# Fitting a minibinder to the catalytic domain of an S9 peptidase

An exposed strand offers backbone hydrogen bonds, but a binder can use them only if its side chains also suit the surrounding surface. On this target, a peptidase S9 prolyl oligopeptidase catalytic domain-containing protein from Pseudomonadota, that surface mixes nonpolar helix faces, loops and charged residues. None of the binders below was made or assayed, and all structures and binding effects are predictions.

Target sequence: MWGVSLGGYYAPRATAYERRIRACIALSGPFEWKEIWGTLPLLTREAFRVRSHCISEADALKNAASLSMKDAAVKIACPIFIVTGREDRLVPASHAERLAKAVSGPVELLIVEDGGHNANNRPYRYRSRTADWLAGQLGLPRI

Starting minibinder, 69 residues: SSDLVAVGMENAFFILDLEEERIVREIGADRESVEELLRMFERLRDEGKLDRRLAERLIRQLRRYLREN

Folding the sequences together gives this model.
Amino acid sequence: MWGVSLGGYYAPRATAYERRIRACIALSGPFEWKEIWGTLPLLTREAFRVRSHCISEADALKNAASLSMKDAAVKIACPIFIVTGREDRLVPASHAERLAKAVSGPVELLIVEDGGHNANNRPYRYRSRTADWLAGQLGLPRI
Amino acid sequence: SSDLVAVGMENAFFILDLEEERIVREIGADRESVEELLRMFERLRDEGKLDRRLAERLIRQLRRYLREN
Repeated sequence: MWGVSLGGYYAPRATAYERRIRACIALSGPFEWKEIWGTLPLLTREAFRVRSHCISEADALKNAASLSMKDAAVKIACPIFIVTGREDRLVPASHAERLAKAVSGPVELLIVEDGGHNANNRPYRYRSRTADWLAGQLGLPRI
Repeated sequence: SSDLVAVGMENAFFILDLEEERIVREIGADRESVEELLRMFERLRDEGKLDRRLAERLIRQLRRYLREN
């Protein structure tokens, strides 16, 4: 979706319910979709409507309002690395902070202080760190 | 055992299977997102930070994905 980190929501959500996932990287997505719906660009809301098969924007909002990590985050037990931009005007950094506080397992939270949405304006601030972090997770022995 | 990795990007969501050394799930996997993931594993291989056999298999899978999509 333009301007919204879809992967940043779905990767942690999958991690909450799929026990075989042993590591998660998430460019920050919404913790509560309904909180950001009114500030999303029209094109982004329309893309959501089409992908969720809704006829109207009101139905799309109703579907988006059900998208929340409030019950799922506690189920994340494996290591997770979360990236957000401090200056993200689409998805405030507080969403990533709420996720980081709610997960049960080890968490790394990188807030790129001069970063916008997904810190896409500052990719060098996070790409090396996320890659190094993942390599470390993949180098750990399996039980 | 736990053998999957989830990677969430702006427009794409991947699940990688470390035992099968392949992508087993993807949503929104546009070409640019797959290329970014490929560059990450190539960097890790070249810098010696990831087991070389694992890196090479994942790189081959991602390159094949780009050829076929």

The binder's first strand ran along the target backbone from R20 to L27. Its second strand met the target helix bearing Y10 and A14, and its first helix lay against the target helix bearing R127 and D132. Each mutant was built on the best design so far, called the template, and compared with it.

## E19L/E36A

Binder E19, in a loop, had no lasting contact with the target, while E36, in the first helix, formed a salt bridge with target R127. Introduced into this binder, E19L/E36A was a predicted setback for binding.

L19 stayed clear of the target, and A36 only grazed target R127. Losing the salt bridge was the likely cost, although the changes were not tested separately. The starting design remained the template.

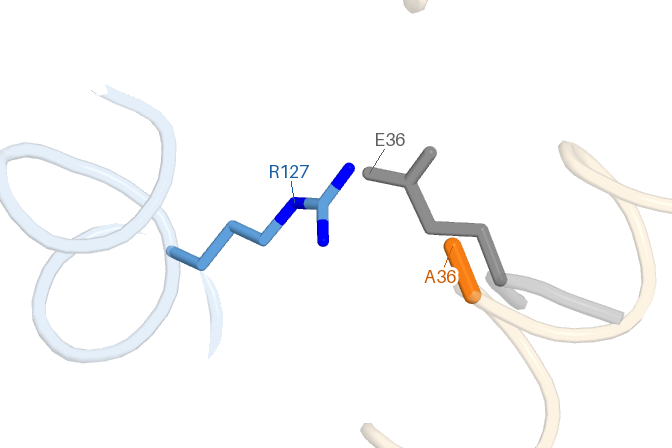
E36A beside target R127, with the old side chain in gray, the new one in orange and the target in blue. Throughout, dashed lines are the polar contacts of just the one model drawn; the text counts only contacts that most of the models share.

## F13V/L44Y

Binder F13, on the second strand, rested against target Y10, A11 and A14, and L44, in the first helix, against target A131 and A135. Against the template, F13V/L44Y was at a large disadvantage in predicted binding.

The mutant could not be placed reliably on the target, so its contacts were unknown. Valine may have left the ring's space unfilled, or tyrosine may have crowded the helices.

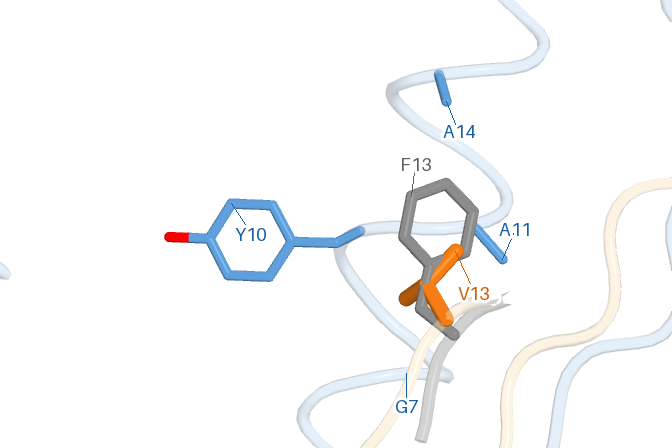
F13V with target G7, Y10, A11 and A14.

## M40F/L44Y

Binder M40 and L44, a helical turn apart, both touched target A131, and L44 also reached target A135. The predicted effect of M40F/L44Y on binding was detrimental.

F40 spread over target R127, T130 and A131, while Y44 met target S128 and A131 but left A135. Two aromatic rings may have been too bulky between the helices. The milder loss here hinted that F13V had contributed to the previous result, without proving it.

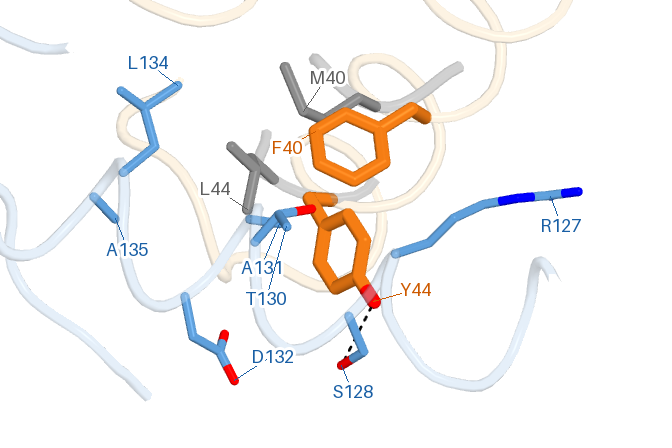
M40F/L44Y facing target R127, S128, T130, A131 and A135.

## A6N/L44M

Binder A6, on the first strand, tucked its methyl group among target A11, I21 and C24, while L44 covered target A131 and A135. In this binder, A6N/L44M was a major setback for modelled binding.

No dependable bound structure emerged. A larger, polar amide would plausibly fit poorly in the alanine's nonpolar niche, but methionine could have shared the blame.

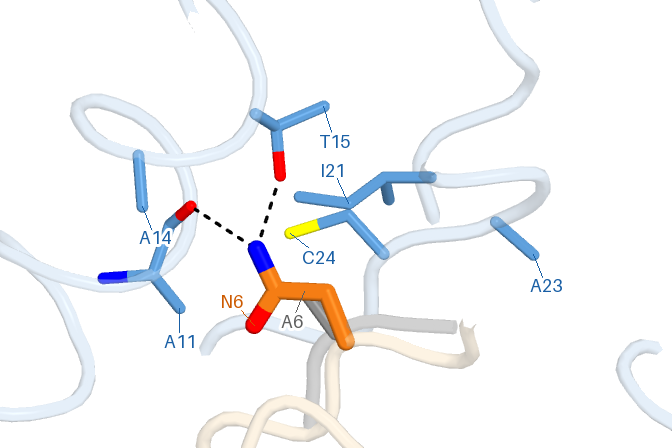
A6N among target A11, A14, T15, I21, A23 and C24.

## V7I/N11D

Binder V7, on the first strand, brushed target A11 and I25, and N11, in the following loop, brushed target M1 and W2. Between V7I/N11D and the template, predicted binding favored the mutant, which became the new template.

I7 added a light touch on target L134, and D11 shifted toward target G3 and V4. These faint contacts did not explain the gain or show which change caused it.

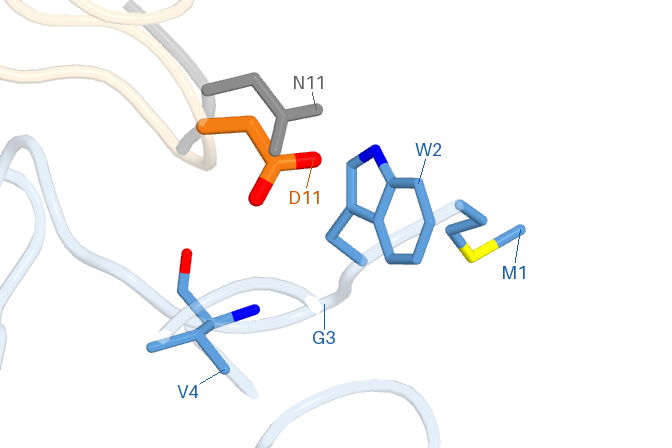
N11D near target M1, W2, G3 and V4.

## G28N

Binder G28 sat in a loop without a regular partner on the target. The computed effect of G28N on binding was favorable, and the change was carried forward.

N28 only skimmed target L6 and R51. Elsewhere, binder E10 and D11 gained hydrogen bonds to the backbone of target G7 and V4, respectively. The benefit may have been indirect, with a less flexible residue helping to position that part of the binder.

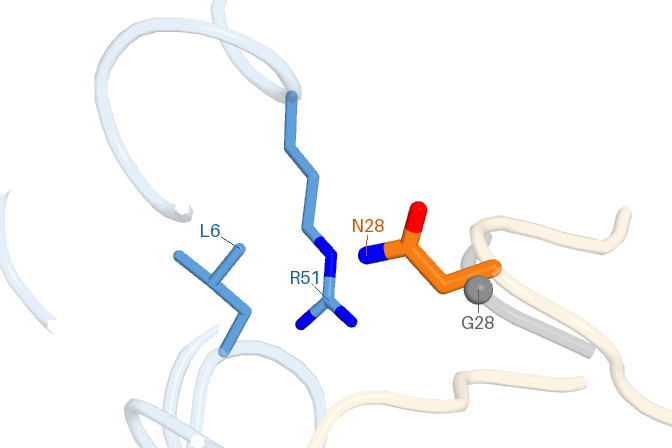
G28N with target L6 and R51.

## A12G

Binder A12, on the second strand, made only glancing contact with target G7. Introduced into the template, A12G was a large setback for predicted binding.

G12 kept that faint contact, but the newly gained hydrogen bonds from binder E10 and D11 disappeared. Glycine allows the backbone much more freedom, so it probably loosened the strand and the adjoining loop.

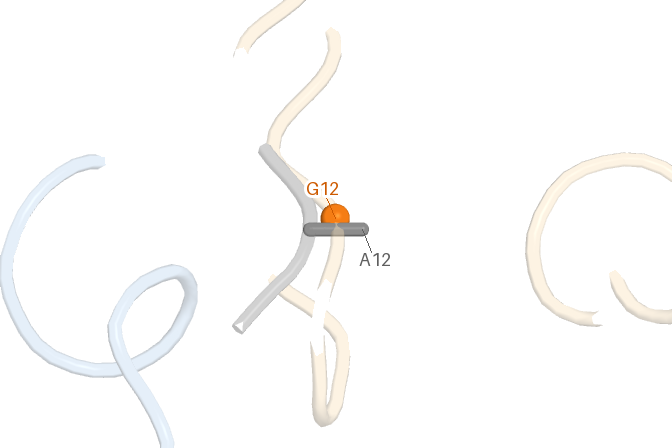
A12G, with no target residue near enough to be drawn.

## E10R

Binder E10, in the loop between the first two strands, bonded through its backbone to target L6, G7 and G8, and also contacted target N118 and N120. Compared with the template, E10R had the advantage in modelled binding and took its place.

R10 kept the backbone bond to target G7 but lay near target R127, a like charge, so its own contacts did not explain the gain. A small repositioning may have helped, since binder I7 settled against target I25 and binder E36 gained a hydrogen bond to target Y126.

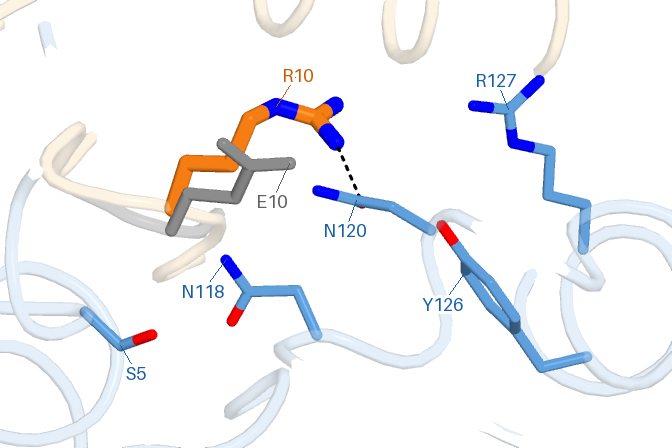
E10R with target S5, N118, N120, Y126 and R127.

## A6V/G8M

On the first strand, binder A6 touched target A11 and I21, and binder G8 made backbone hydrogen bonds with target I25 and L27. The effect of A6V/G8M on binding was predicted to be detrimental.

V6 additionally reached target C24, and M8 contacted target G7, G8, A11, A26 and L27. However, the backbone bond to target L27 was lost, as was that from binder R10 to target G7. The added bulk may have pried the backbones apart.

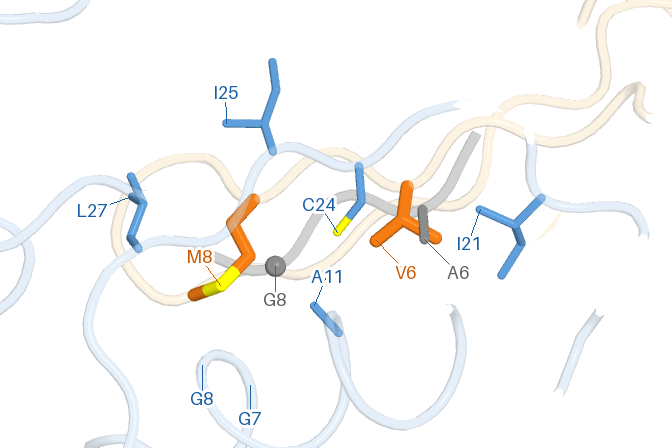
A6V/G8M with target G7, G8, A11, I21, C24, I25 and L27.

## D11G

By now, binder D11 lay against target M1, G3 and L6 and hydrogen-bonded to the backbone of target V4, S5 and L6. In this binder, D11G was a neutral change for predicted binding, and the template kept aspartate.

G11 made only light contacts, while binder R10 gained one with target N118. The aspartate's hydrogen bonds may have done little more than repay the cost of taking its charge out of water.

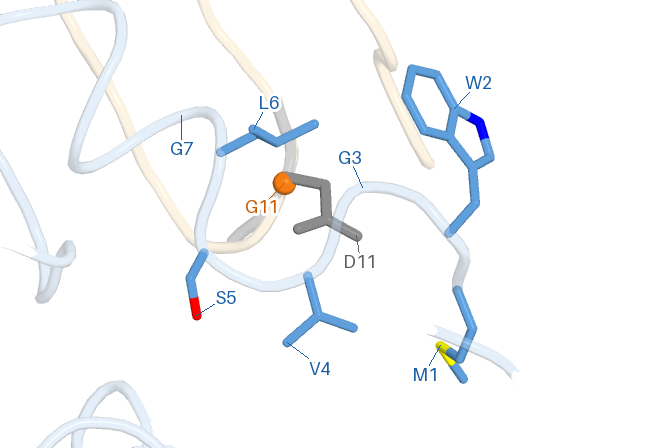
D11G beside target residues M1 through G7.

## L50D

Binder L50, in the loop after the first helix, leaned on target L140. Set against L50D, the template held the advantage in computed binding.

D50 found no stable partner, and binder L44 lost contact with target A131. A carboxylate was probably ill suited to this nonpolar edge of the site.

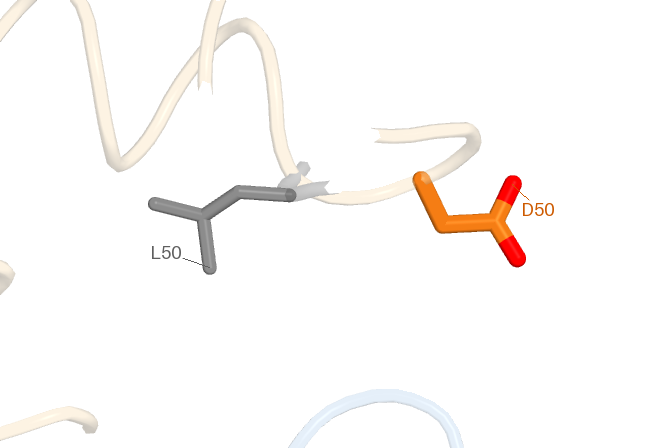
L50D, with the old binder overlaid on the new pose and no target residue close enough to draw.

## A6S

The methyl group of binder A6 still sat between target A11 and I21. The modelled effect of A6S on binding was detrimental.

S6 preserved the strand pairing, reached target C24 and added hydrogen bonds to target T15 and the backbone of target A11. These apparently did not pay for burying a hydroxyl group. Together with the asparagine and valine mutants, each of which carried a second change, this suggested a niche suited to something both small and nonpolar.

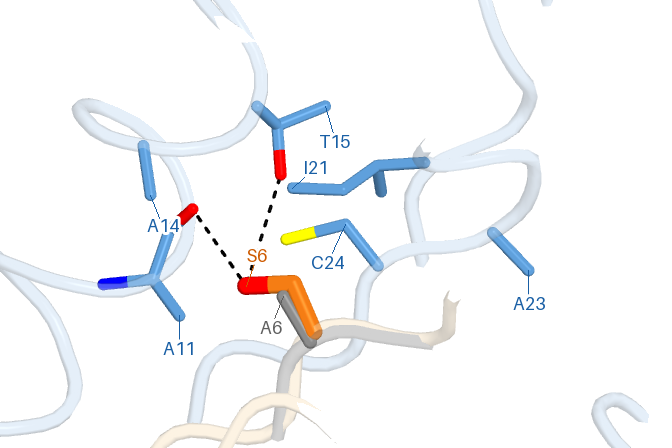
A6S among target A11, A14, T15, I21, A23 and C24.

## L50I

Binder L50, next to target L140, was changed to its branched isomer. Introduced into the template, L50I was predicted to be neutral for binding and was not adopted.

I50 rested on target A135 and L138 instead. Nonpolar character seemed to matter more here than the exact partner.

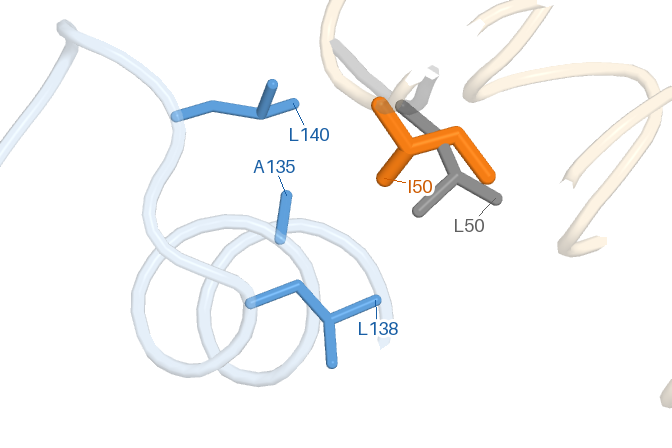
L50I with target A135, L138 and L140.

## L50E

The same binder leucine, in contact with target L140, was next replaced by glutamate. Between L50E and the template, predicted binding favored the template.

Despite being longer than aspartate, E50 also made no persistent contact, and binder M40 came away from target L134. Both acids had now fared worse than isoleucine, supporting a nonpolar preference.

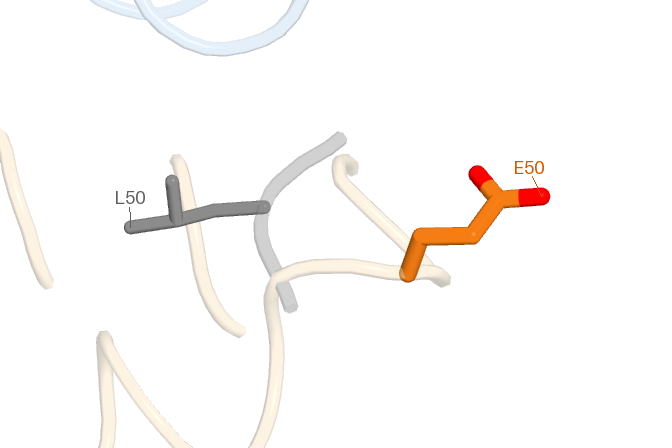
L50E, with the old binder superimposed on the new pose and no target residue within drawing range.

## R39K

Binder R39, in the first helix, did not consistently touch the target. The expected effect of R39K on binding was neutral, and arginine stayed.

K39 was equally uninvolved. Keeping the positive charge at a position outside the interface probably left little to alter.

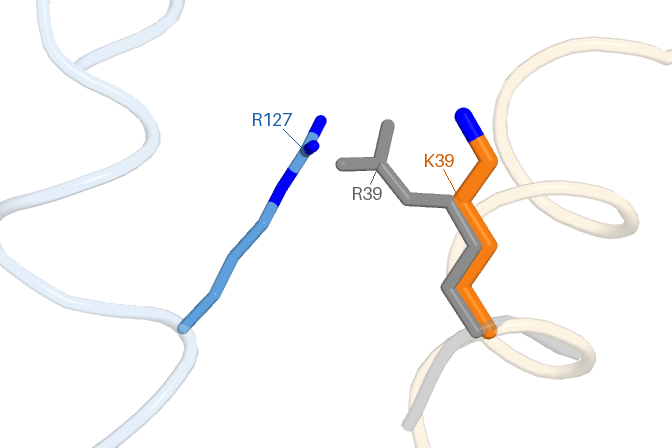
R39K with target R127.

## K49R

Binder K49, in the loop after the first helix, formed a salt bridge with target D132. In this binder, K49R was a neutral change for modelled binding, so lysine was retained.

R49 preserved the bridge and added contact with target A135. Either positive side chain appeared able to supply the pairing.

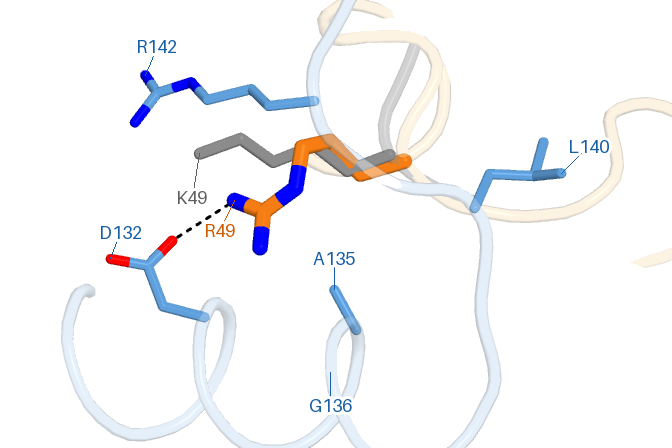
K49R with target D132, A135, G136, L140 and R142.

## V5L/M40V

Binder V5, on the first strand, touched target A23, and M40, in the first helix, touched target A131 and L134. Against V5L/M40V, the template had a large advantage in predicted binding.

L5 reached target L134, while the shorter V40 lost it. Binder I7 also left target I25, and D11 lost its bond to target V4. Moving bulk from helix to strand may have shifted the whole binder, though neither change was isolated.

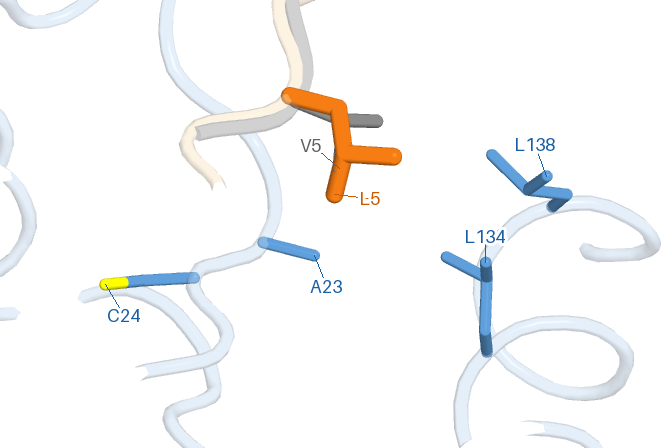
V5L with target A23, C24, L134 and L138.

## S2A

Binder S2, near the chain's beginning, hydrogen-bonded to the backbone of target R19 and lay against target R20 and R22. The computed effect of S2A on binding was neutral, and the template was unchanged.

A2 gave up the hydrogen bond but kept the other contacts. Such a bond near a chain end was probably easy for water to replace.

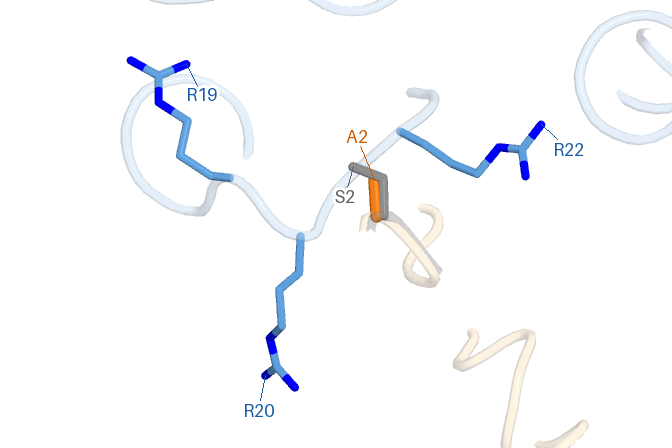
S2A with target R19, R20 and R22.

## The final design

The best design carried V7I/E10R/D11 in place of the starting valine, glutamate and asparagine, together with G28N; in full, its changes were V7I/E10R/N11D/G28N. Its predicted binding was far better than that of the starting design, and its interface was modelled with confidence.

Final sequence: SSDLVAIGMRDAFFILDLEEERIVREINADRESVEELLRMFERLRDEGKLDRRLAERLIRQLRRYLREN

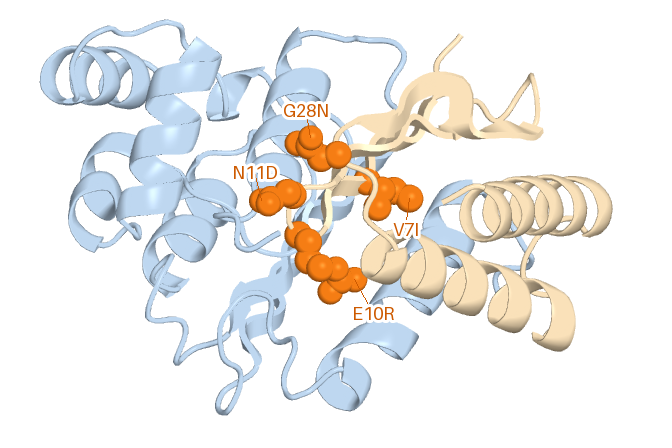
The final complex, with the target in pale blue, the binder in pale orange and the side chains that differ from the start as orange spheres.

## What this target wants from a binder

The predictions favored a close backbone pairing between binder positions 3 to 8 and target R20 to L27. Alanine was the best residue tried at position 6, and enlarging positions 6 and 8 together cost backbone bonds. Beyond the strand, they favored binder R10 and N28, and I7 with D11 as a pair, although glycine served about as well at 11. Binder F13 covered target Y10, A11 and A14, but its contribution was never isolated.

Along the target helix bearing A131, the favored design used nonaromatic, nonpolar side chains at binder positions 40 and 44, with leucine or isoleucine at 50. Complementary charges flanked them, with binder E36 facing target R127 and lysine or arginine at 49 facing target D132. Binder positions 2 and 39 tolerated conservative changes.

The predictions argued against glycine at binder position 12, serine at 6 and acids at 50. Less directly, paired changes warned against shrinking F13, removing the charge of E36, placing rings at both 40 and 44, or enlarging position 5 while shortening 40.